Target, a GatB/YqeY domain-containing protein: MTQTPLRQRLREALPAAMKARDRPAVTALRATLAAIDNAEAVTTEGGPPESLAIETLPVGVGATEVARRVLTEEDVRRIVRAEADDRERAATEYVELGRPERAEQLRAEAGALLAHL

Starting design, an 88-residue minibinder: SKERKKIKKEYEKEFKKVFKKYKKKFDAEKIAKELLKRAKKIAKKYGKKLKKESALHRLLKHHIQQQYYESKNEDELIKSVAEFLEFN

Co-folded model of the target and the binder:
């Protein structure tokens, strides 16, 4: 059975998670889709000018043009796994701080992402 | 205490500036970094130091992501984040 690209599967999972009132899944999906969007865009220090005039950017100080990075399926998969792993690390840190309820929430978020991998 | 309330209020003022900067493009990683920079400066002003700074960045990032989509408005988001840092 041919699968829909991972990024699209995440987009399609969001309405179902919202309907189910699955807050960890909604949070994880929205945050991960944003991370994928951010990885597609190269942001210069100070942001792009409204006029897009290159002369207004400081020479040699984070001055790069905004560029779009083409993400492969492997790139998206790597980002999704990284988002899940980071949540598991945060969960471990919350356990060490004596906040297991927050750890459980982050583990639920990680699980929601891992279900798509 | 009065000192904790003063610190929290200063957090809220500075954090409002940061969230305003990222209003058009939400980036929890960058927001968390900027909030910690300002929180560290404020804490130092009152002779205090934030604990486990590297772990705090990760935890704050996730707290922001969670609250960004659940808070009723920007003020509640800012208050939640300031309260989060007050406890850590």
């Amino acid at each position: 059975m041919t699968q829909t690209p991972l990024r699209q599967r995440l987009r399609e999972a969001l309405p179902a998670a919202m309907k189910a009132r699955d807050r960890p899944a909604v949070t994880a999906l929205r945050a991960t889709l944003a991370a994928i969007d951010n990885a597609e865009a190269v942001t210069t220090e100070g942001g792009p000018p409204e006029s897009l005039a290159i002369e207004t950017l400081p020479v040699g100080v984070g001055a790069t043009e905004v560029a779009r990075r083409v993400l492969t399926e492997e790139d998206v998969r790597r980002i999704v796994r990284a988002e899940a792993d980071d949540r598991e690390r945060a969960a471990t840190e919350y356990v060490e701080l004596g906040r297991p309820e927050r750890a459980e929430q982050l583990r639920a978020e990680a699980g929601a992402l891992l279900a798509h991998l | 205490s009065k000192e904790r309330k003063k610190i929290k209020k200063e957090y809220e003022k500075e954090f409002k500036k940061v969230f305003k900067k990222y209003k058009k493009k939400f980036d929890a990683e960058k927001i968390a970094k900027e909030l910690l920079k300002r929180a560290k400066k404020i804490a130092k002003k009152y002779g205090k130091k934030l604990k486990k700074e590297s772990a705090l960045h990760r935890l704050l990032k996730h707290h922001i992501q969670q609250q960004y989509y659940e808070s009723k408005n920007e003020d509640e988001l800012i208050k939640s984040v300031a309260e989060f840092l007050e406890f850590n």

The site is largely helical. Target residues Ala90, Tyr94, Leu97 and Leu106 form a mostly nonpolar patch, bordered by charged groups that include Asp86, Arg87, Arg89 and Glu93. Helix 3 of the starting binder meets this region through Arg58, Leu59, Lys61 and His62, then continues toward target Ala31, Arg30 and Arg23. A binder loop touches target Asn38. All structures and binding effects described here are computed, not measured.

## Trial 1: H62F

H62F, in binder helix 3, ranks worse than the starting design, which remains the incumbent (the best design so far). Phenylalanine keeps the histidine's contacts with target Arg87, Ala90 and Leu106, but only rests against Asp86, where histidine forms a hydrogen bond. Losing that bond probably explains the decline.

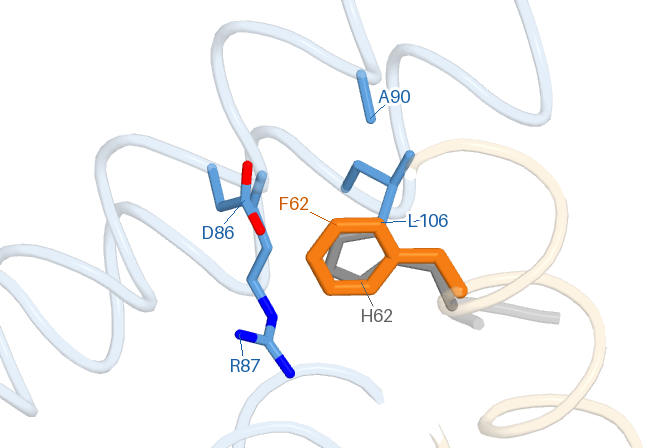
H62F with target Asp86, Arg87, Ala90 and Leu106; close-ups show the old side chain in gray, the new one in orange and target residues in blue. Only one of the repeated predictions is pictured each time, with dashes for its possible hydrogen bonds; the text counts only contacts that most of the models share.

## Trial 2: L59N

For L59N, also in helix 3, the predicted effect is strongly negative. Leucine lies against target Ala90 and Tyr94, whereas the asparagine cannot be placed reliably. A polar amide is presumably a poor match for this nonpolar surface.

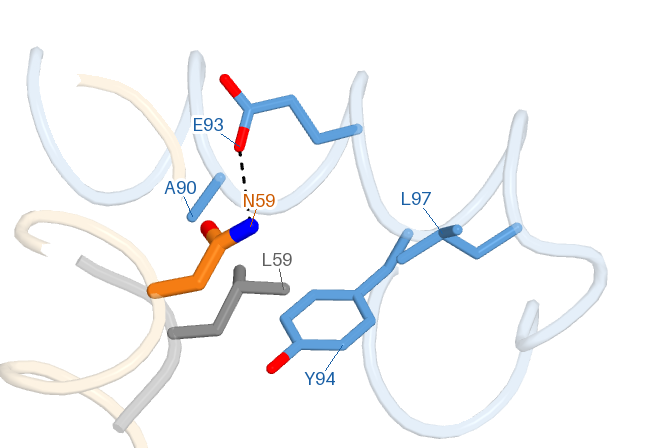
L59N with target Ala90, Glu93, Tyr94 and Leu97.

## Trial 3: L59M, F87S and N88W

Together, L59M, F87S and N88W are predicted to be harmful. Methionine stays on target Tyr94 but exchanges Ala90 for Leu97. At the binder's C-terminus, position 87 grazes target Arg99 both before and after, while position 88 goes from grazing Arg99 to resting on Leu97. Binder Asp27 also gains contact with target Asn38. The decline cannot be assigned to any one mutation.

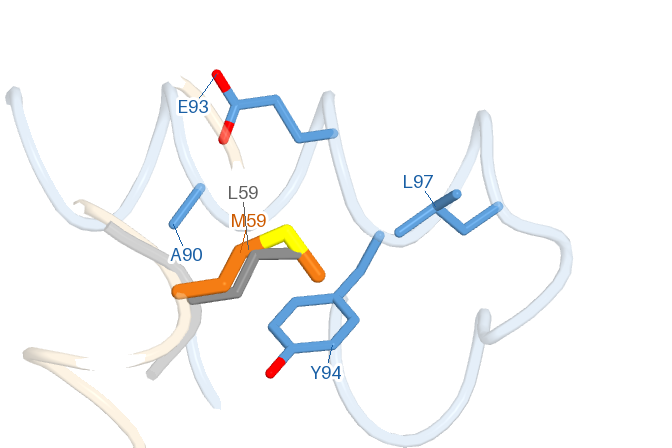
L59M with target Ala90, Glu93, Tyr94 and Leu97.

## Trial 4: R58K

R58K ranks far worse. In helix 3, Arg58 lies along target Asp86, Arg89 and Ala90 and forms salt bridges to Asp86 and Glu93. Lysine retains the Asp86 bridge and stays near the like-charged Arg89, but loses Glu93 and Ala90. Binder His62 also loses its hydrogen bond to target Asp86. New salt bridges from binder Lys52 to target Glu93 and Glu96 do not compensate, suggesting that arginine's reach and broad guanidinium group matter beyond its charge.

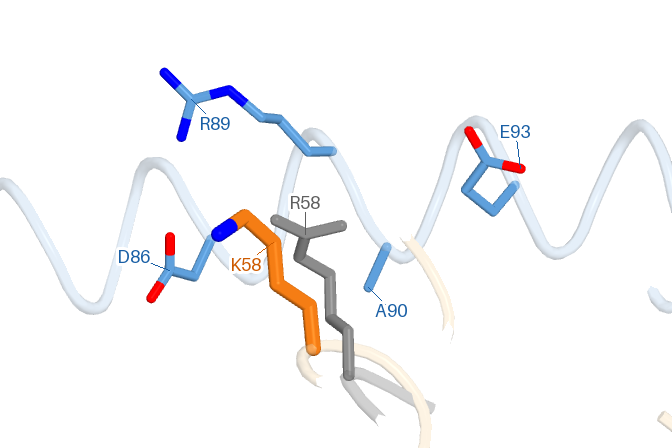
R58K with target Asp86, Arg89, Ala90 and Glu93.

## Trial 5: Q66E

Q66E is predicted to be harmless but brings no clear gain, so the incumbent stays. The helix 3 glutamine only brushes target Thr27, Gln105 and Glu109. Glutamate forms a salt bridge with target Arg102 but also sits near Glu109, and the attraction and repulsion may cancel.

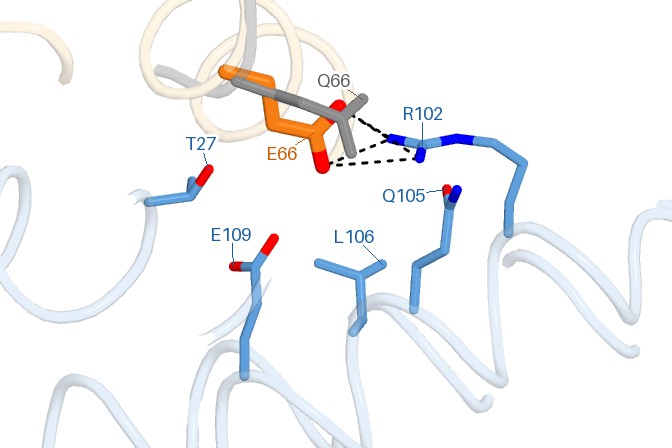
Q66E with target Thr27, Arg102, Gln105, Leu106 and Glu109.

## Trial 6: H62D

H62D has a large negative predicted effect. Aspartate keeps contact with target Leu106 but leaves Asp86, Arg87 and Ala90, instead hydrogen-bonding to Tyr94 and pairing with Arg102, close to the like-charged Glu109. Binder Arg58 also loses its hold on target Asp86 and Ala90. An acid between these target carboxylates appears to unsettle the neighboring interactions.

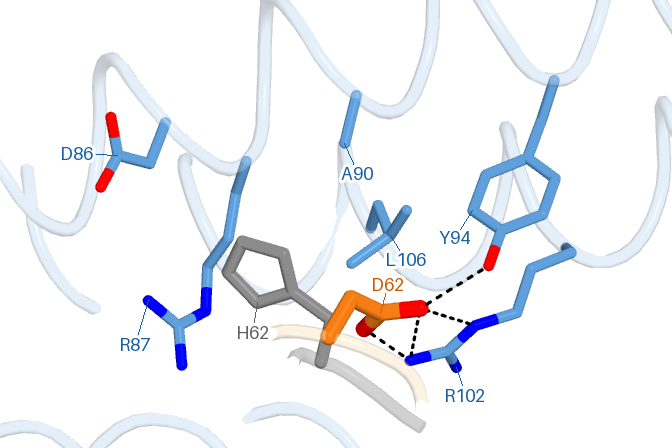
H62D with target Asp86, Arg87, Ala90, Tyr94, Arg102 and Leu106.

## Trial 7: L59A

With L59A, the design ranks far worse. Leucine's contacts with target Ala90 and Tyr94 give way to an uncertain placement. Alanine is nonpolar and suits a helix, so the likely problem is that a methyl group is too small to cover the patch.

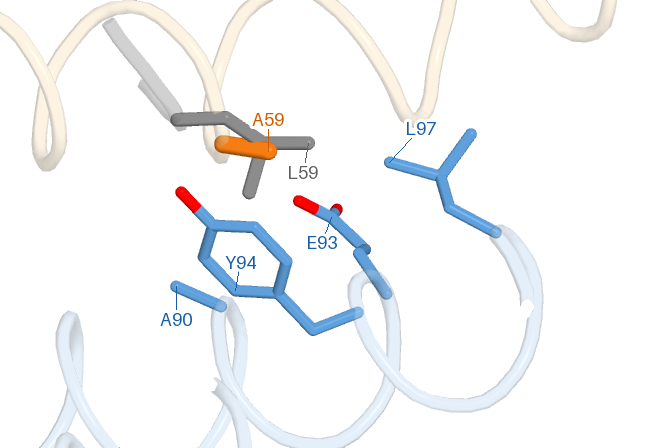
L59A with target Ala90, Glu93, Tyr94 and Leu97.

## Trial 8: K25L

K25L, in a binder loop, is predicted to be helpful and gives a new incumbent. Both lysine and leucine rest against target Asn38, and elsewhere binder Tyr69 gains contact with target Ala31. An uncharged side chain may be easier to shield from water here, but the local contacts do not explain the gain.

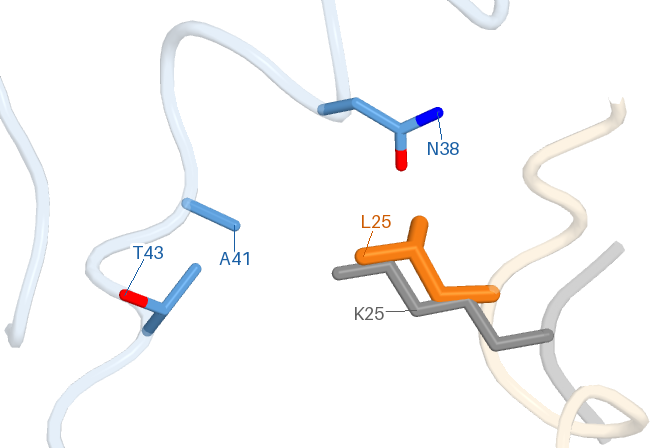
K25L with target Asn38, Ala41 and Thr43.

## Trial 9: L56N

The predicted effect of L56N is positive, and it joins K25L in the incumbent. Leu56, in the loop before helix 3, has no lasting contact with the target, whereas asparagine hydrogen-bonds to target Glu93. Binder Glu53 also gains a salt bridge to target Arg99, and binder Phe84 meets target Arg102. The amide plausibly helps by anchoring the loop to the acidic edge of the patch.

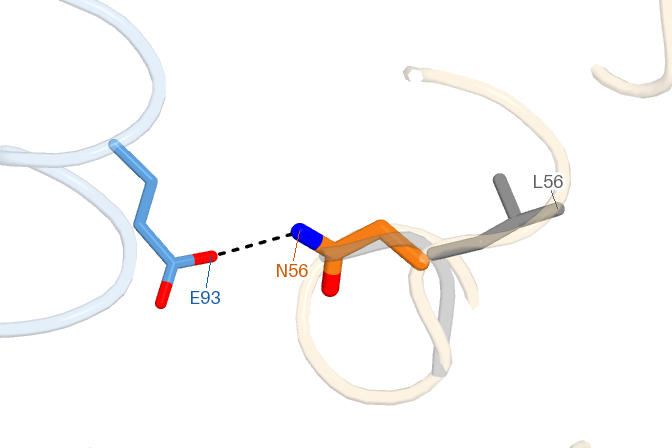
L56N with target Glu93.

## Trial 10: H62L

H62L ranks worse than the updated incumbent. Leucine preserves the contacts with target Arg87 and Leu106 but cannot hydrogen-bond to Asp86. Binder Lys61 gains a salt bridge to target Glu83, while binder Gln66 loses a hydrogen bond to target Glu109 and binder Phe84 leaves target Arg102. As with phenylalanine, nonpolar contact alone seems insufficient here.

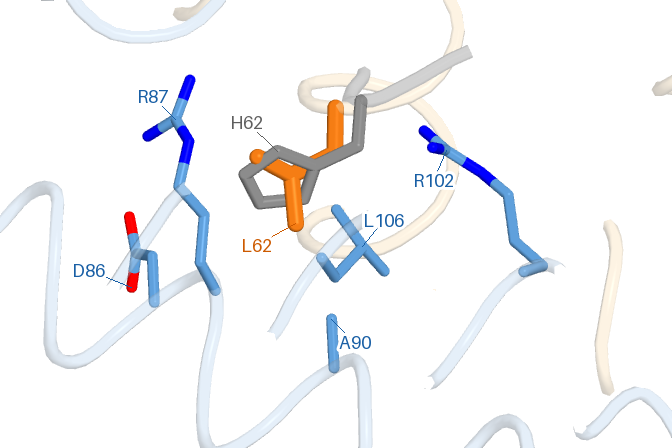
H62L with target Asp86, Arg87, Ala90, Arg102 and Leu106.

## Trial 11: L59V

L59V is predicted to be very harmful. Valine touches target Tyr94 and Leu97 and makes a backbone hydrogen bond to Tyr94, but loses Ala90. Binder Glu53, Gln66 and Phe84 also lose their respective links to target Arg99, Glu109 and Arg102, although other contacts form. The shorter, beta-branched side chain may change how helix 3 sits.

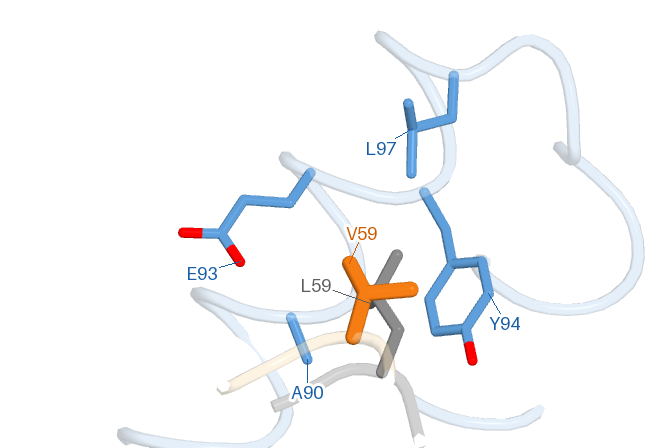
L59V with target Ala90, Glu93, Tyr94 and Leu97.

## Trial 12: R58H

For R58H, the predicted effect is negative. Histidine still lies against target Asp86, Arg89 and Ala90, but the salt bridges to Asp86 and Glu93 become hydrogen bonds. A mostly neutral ring probably complements these acids less well than arginine does.

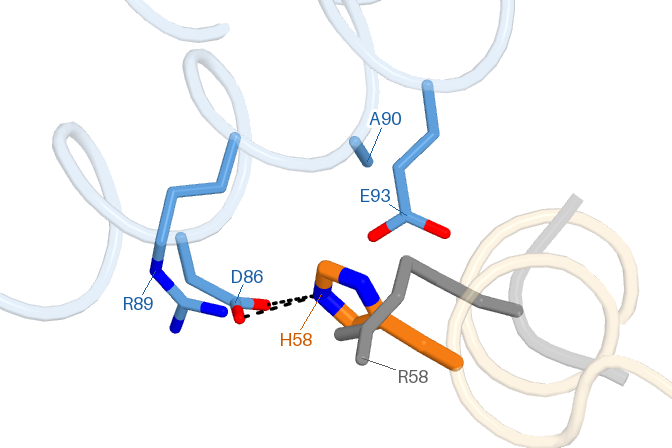
R58H with target Asp86, Arg89, Ala90 and Glu93.

## Trial 13: Y69L

Y69L, further along helix 3, ranks worse. Tyrosine covers target Arg30 and Ala31 and hydrogen-bonds to the Arg30 backbone. Leucine contacts target Val26, Thr27 and Arg30 without that bond, and binder Gln66 and Phe84 lose contacts too. The long, hydroxyl-tipped ring appears to suit this target helix better.

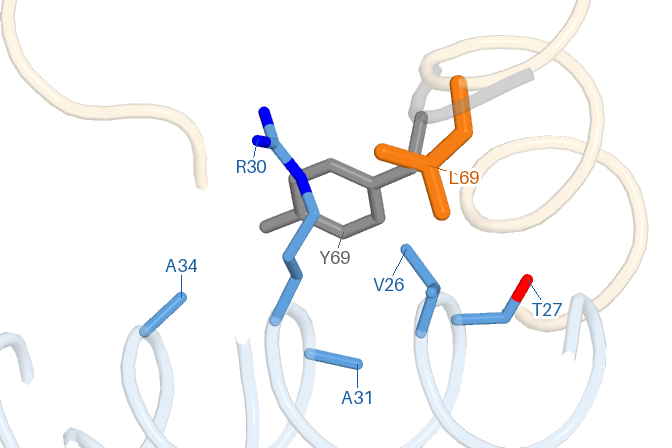
Y69L with target Val26, Thr27, Arg30, Ala31 and Ala34.

## Trial 14: R58K

R58K, now made alongside K25L and L56N, is predicted to be harmful, though less severely than before. Arginine's salt bridges to target Asp86 and Glu93 disappear, and lysine finds no persistent partner. Positive charge alone again seems inadequate.

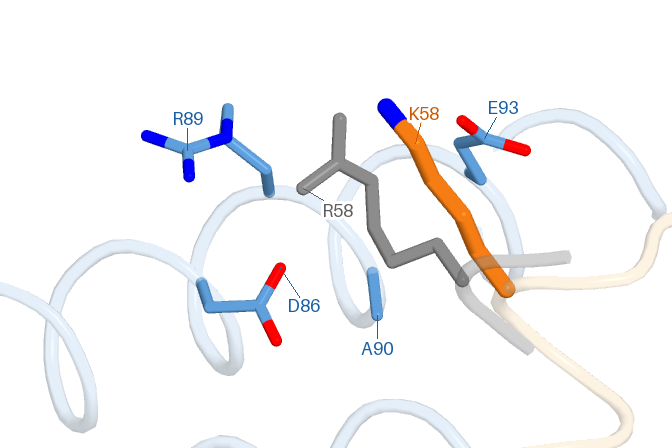
R58K with target Asp86, Arg89, Ala90 and Glu93.

## Trial 15: L59I

L59I has a negative predicted effect. Like valine, isoleucine contacts target Tyr94 and Leu97 and gives up Ala90, while neighboring binder Arg58 fits less closely against target Asp86. Because isoleucine matches leucine in size and is similarly nonpolar, the result points to side-chain shape.

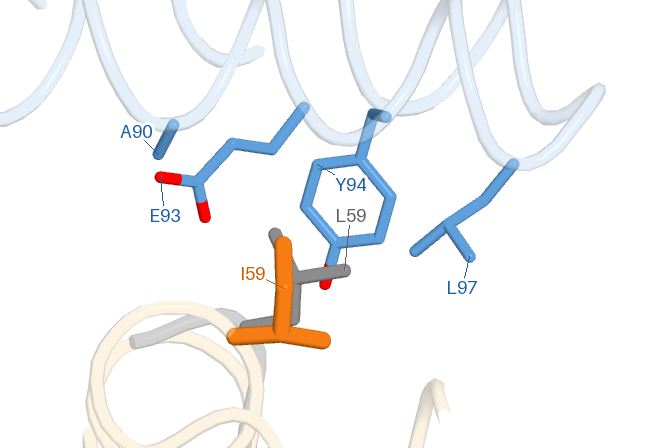
L59I with target Ala90, Glu93, Tyr94 and Leu97.

## Trial 16: D27L

The loop mutation D27L ranks worse. Aspartate makes marginal contact with target Asn38, and leucine makes none that persists. Binder Phe26 settles against target Ala34 and Asn38 but loses its backbone hydrogen bond to the latter, and binder Leu25 and Tyr69 lose contact with target Asn38 and Ala31, respectively. A nonpolar residue here may rearrange the loop unfavorably.

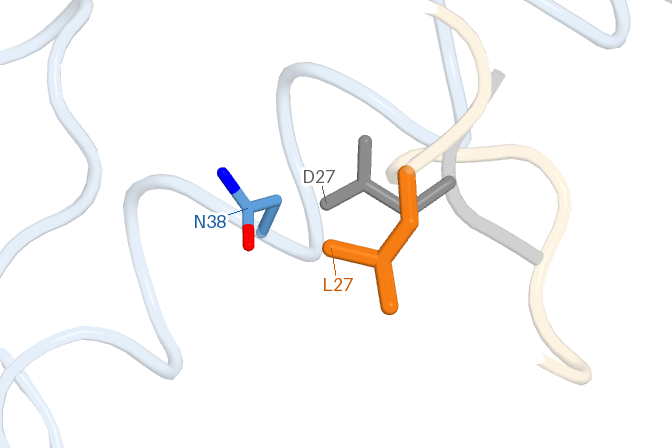
D27L with target Asn38.

## Trial 17: L59W

L59W is predicted to be strongly harmful. Tryptophan retains target Ala90 and Tyr94, extends to Glu93 and Leu97, and hydrogen-bonds to the Ala90 backbone. However, binder Glu53, Tyr69 and Phe84 lose their respective links to target Arg99, Ala31 and Arg102. The bulky ring may gain local contact at the expense of the wider fit.

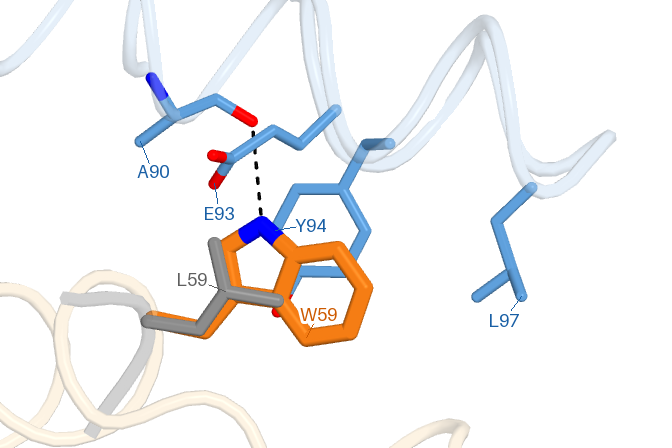
L59W with target Ala90, Glu93, Tyr94 and Leu97.

## Trial 18: D27N, K51R and E70K

The combination of D27N, K51R and E70K ranks better, and all three enter the incumbent. Asn27 rests against target Asn38 and hydrogen-bonds to it, where aspartate only grazes it, and binder Leu25 gains contact with target Asp37. Loop position 51 has no stable target contact with either side chain. In helix 3, Glu70 by now only brushes target Arg23, Thr27 and Gln105, and lysine only brushes Arg23. The amide pairing is the most visible change, but no mutation is tested alone, so the credit belongs to the set.

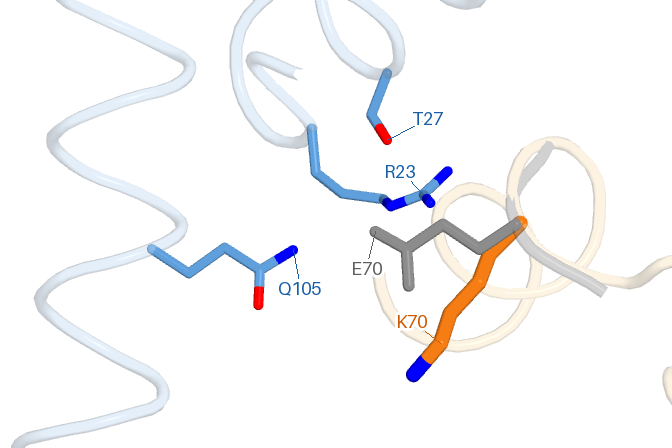
E70K with target Arg23, Thr27 and Gln105.

## Trial 19: L59K

With L59K, the predicted effect is strongly negative. Leucine in the incumbent contacts target Ala90, Glu93 and Tyr94. Lysine forms a salt bridge with Glu93 and lies along Tyr94 and Leu97, but leaves Ala90, and binder Leu25 loses target Asp37. The ion pair apparently cannot replace leucine's nonpolar fit.

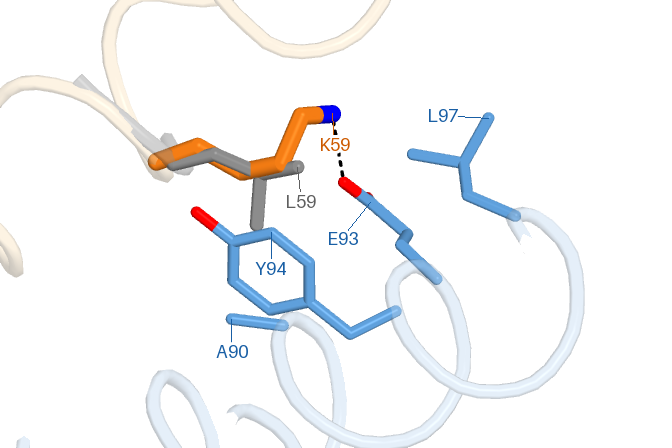
L59K with target Ala90, Glu93, Tyr94 and Leu97.

## Final design

The best design overall comes from trial 18 and carries K25L, D27N, K51R, L56N and E70K. It ranks far better than the start, and its interface is predicted with confidence.

Final sequence: SKERKKIKKEYEKEFKKVFKKYKKLFNAEKIAKELLKRAKKIAKKYGKKLRKESANHRLLKHHIQQQYYKSKNEDELIKSVAEFLEFN

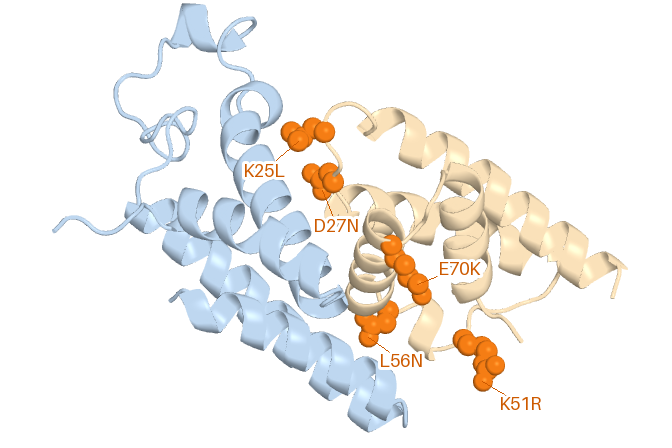
The final complex, with the target in pale blue, the binder in pale orange and side chains that differ from the start as orange spheres.

## What the target wants from a binder

The predictions favor a helix presenting Arg58, Leu59 and His62. Arginine spans target Asp86 and Glu93, leucine fits against Ala90 and Tyr94, and histidine combines a hydrogen bond to Asp86 with contacts to Arg87, Ala90 and Leu106. Further along, binder Tyr69 is preferred over leucine at target Arg30 and Ala31. Binder Lys61 and Gln65 add polar links to target Asp86 and Arg87, though neither is varied.

The predicted gains come with changes around this core: asparagine at binder position 56 for target Glu93, leucine at 25 beside target Asp37 and Asn38, and, less certainly, asparagine at 27 for target Asn38.

The predictions disfavor lysine or histidine at binder position 58, nonpolar or acidic residues at 62, and leucine at 27. Position 59 appears especially selective, since smaller, bulkier, beta-branched, polar and charged replacements all rank worse, even when they add a hydrogen bond or salt bridge.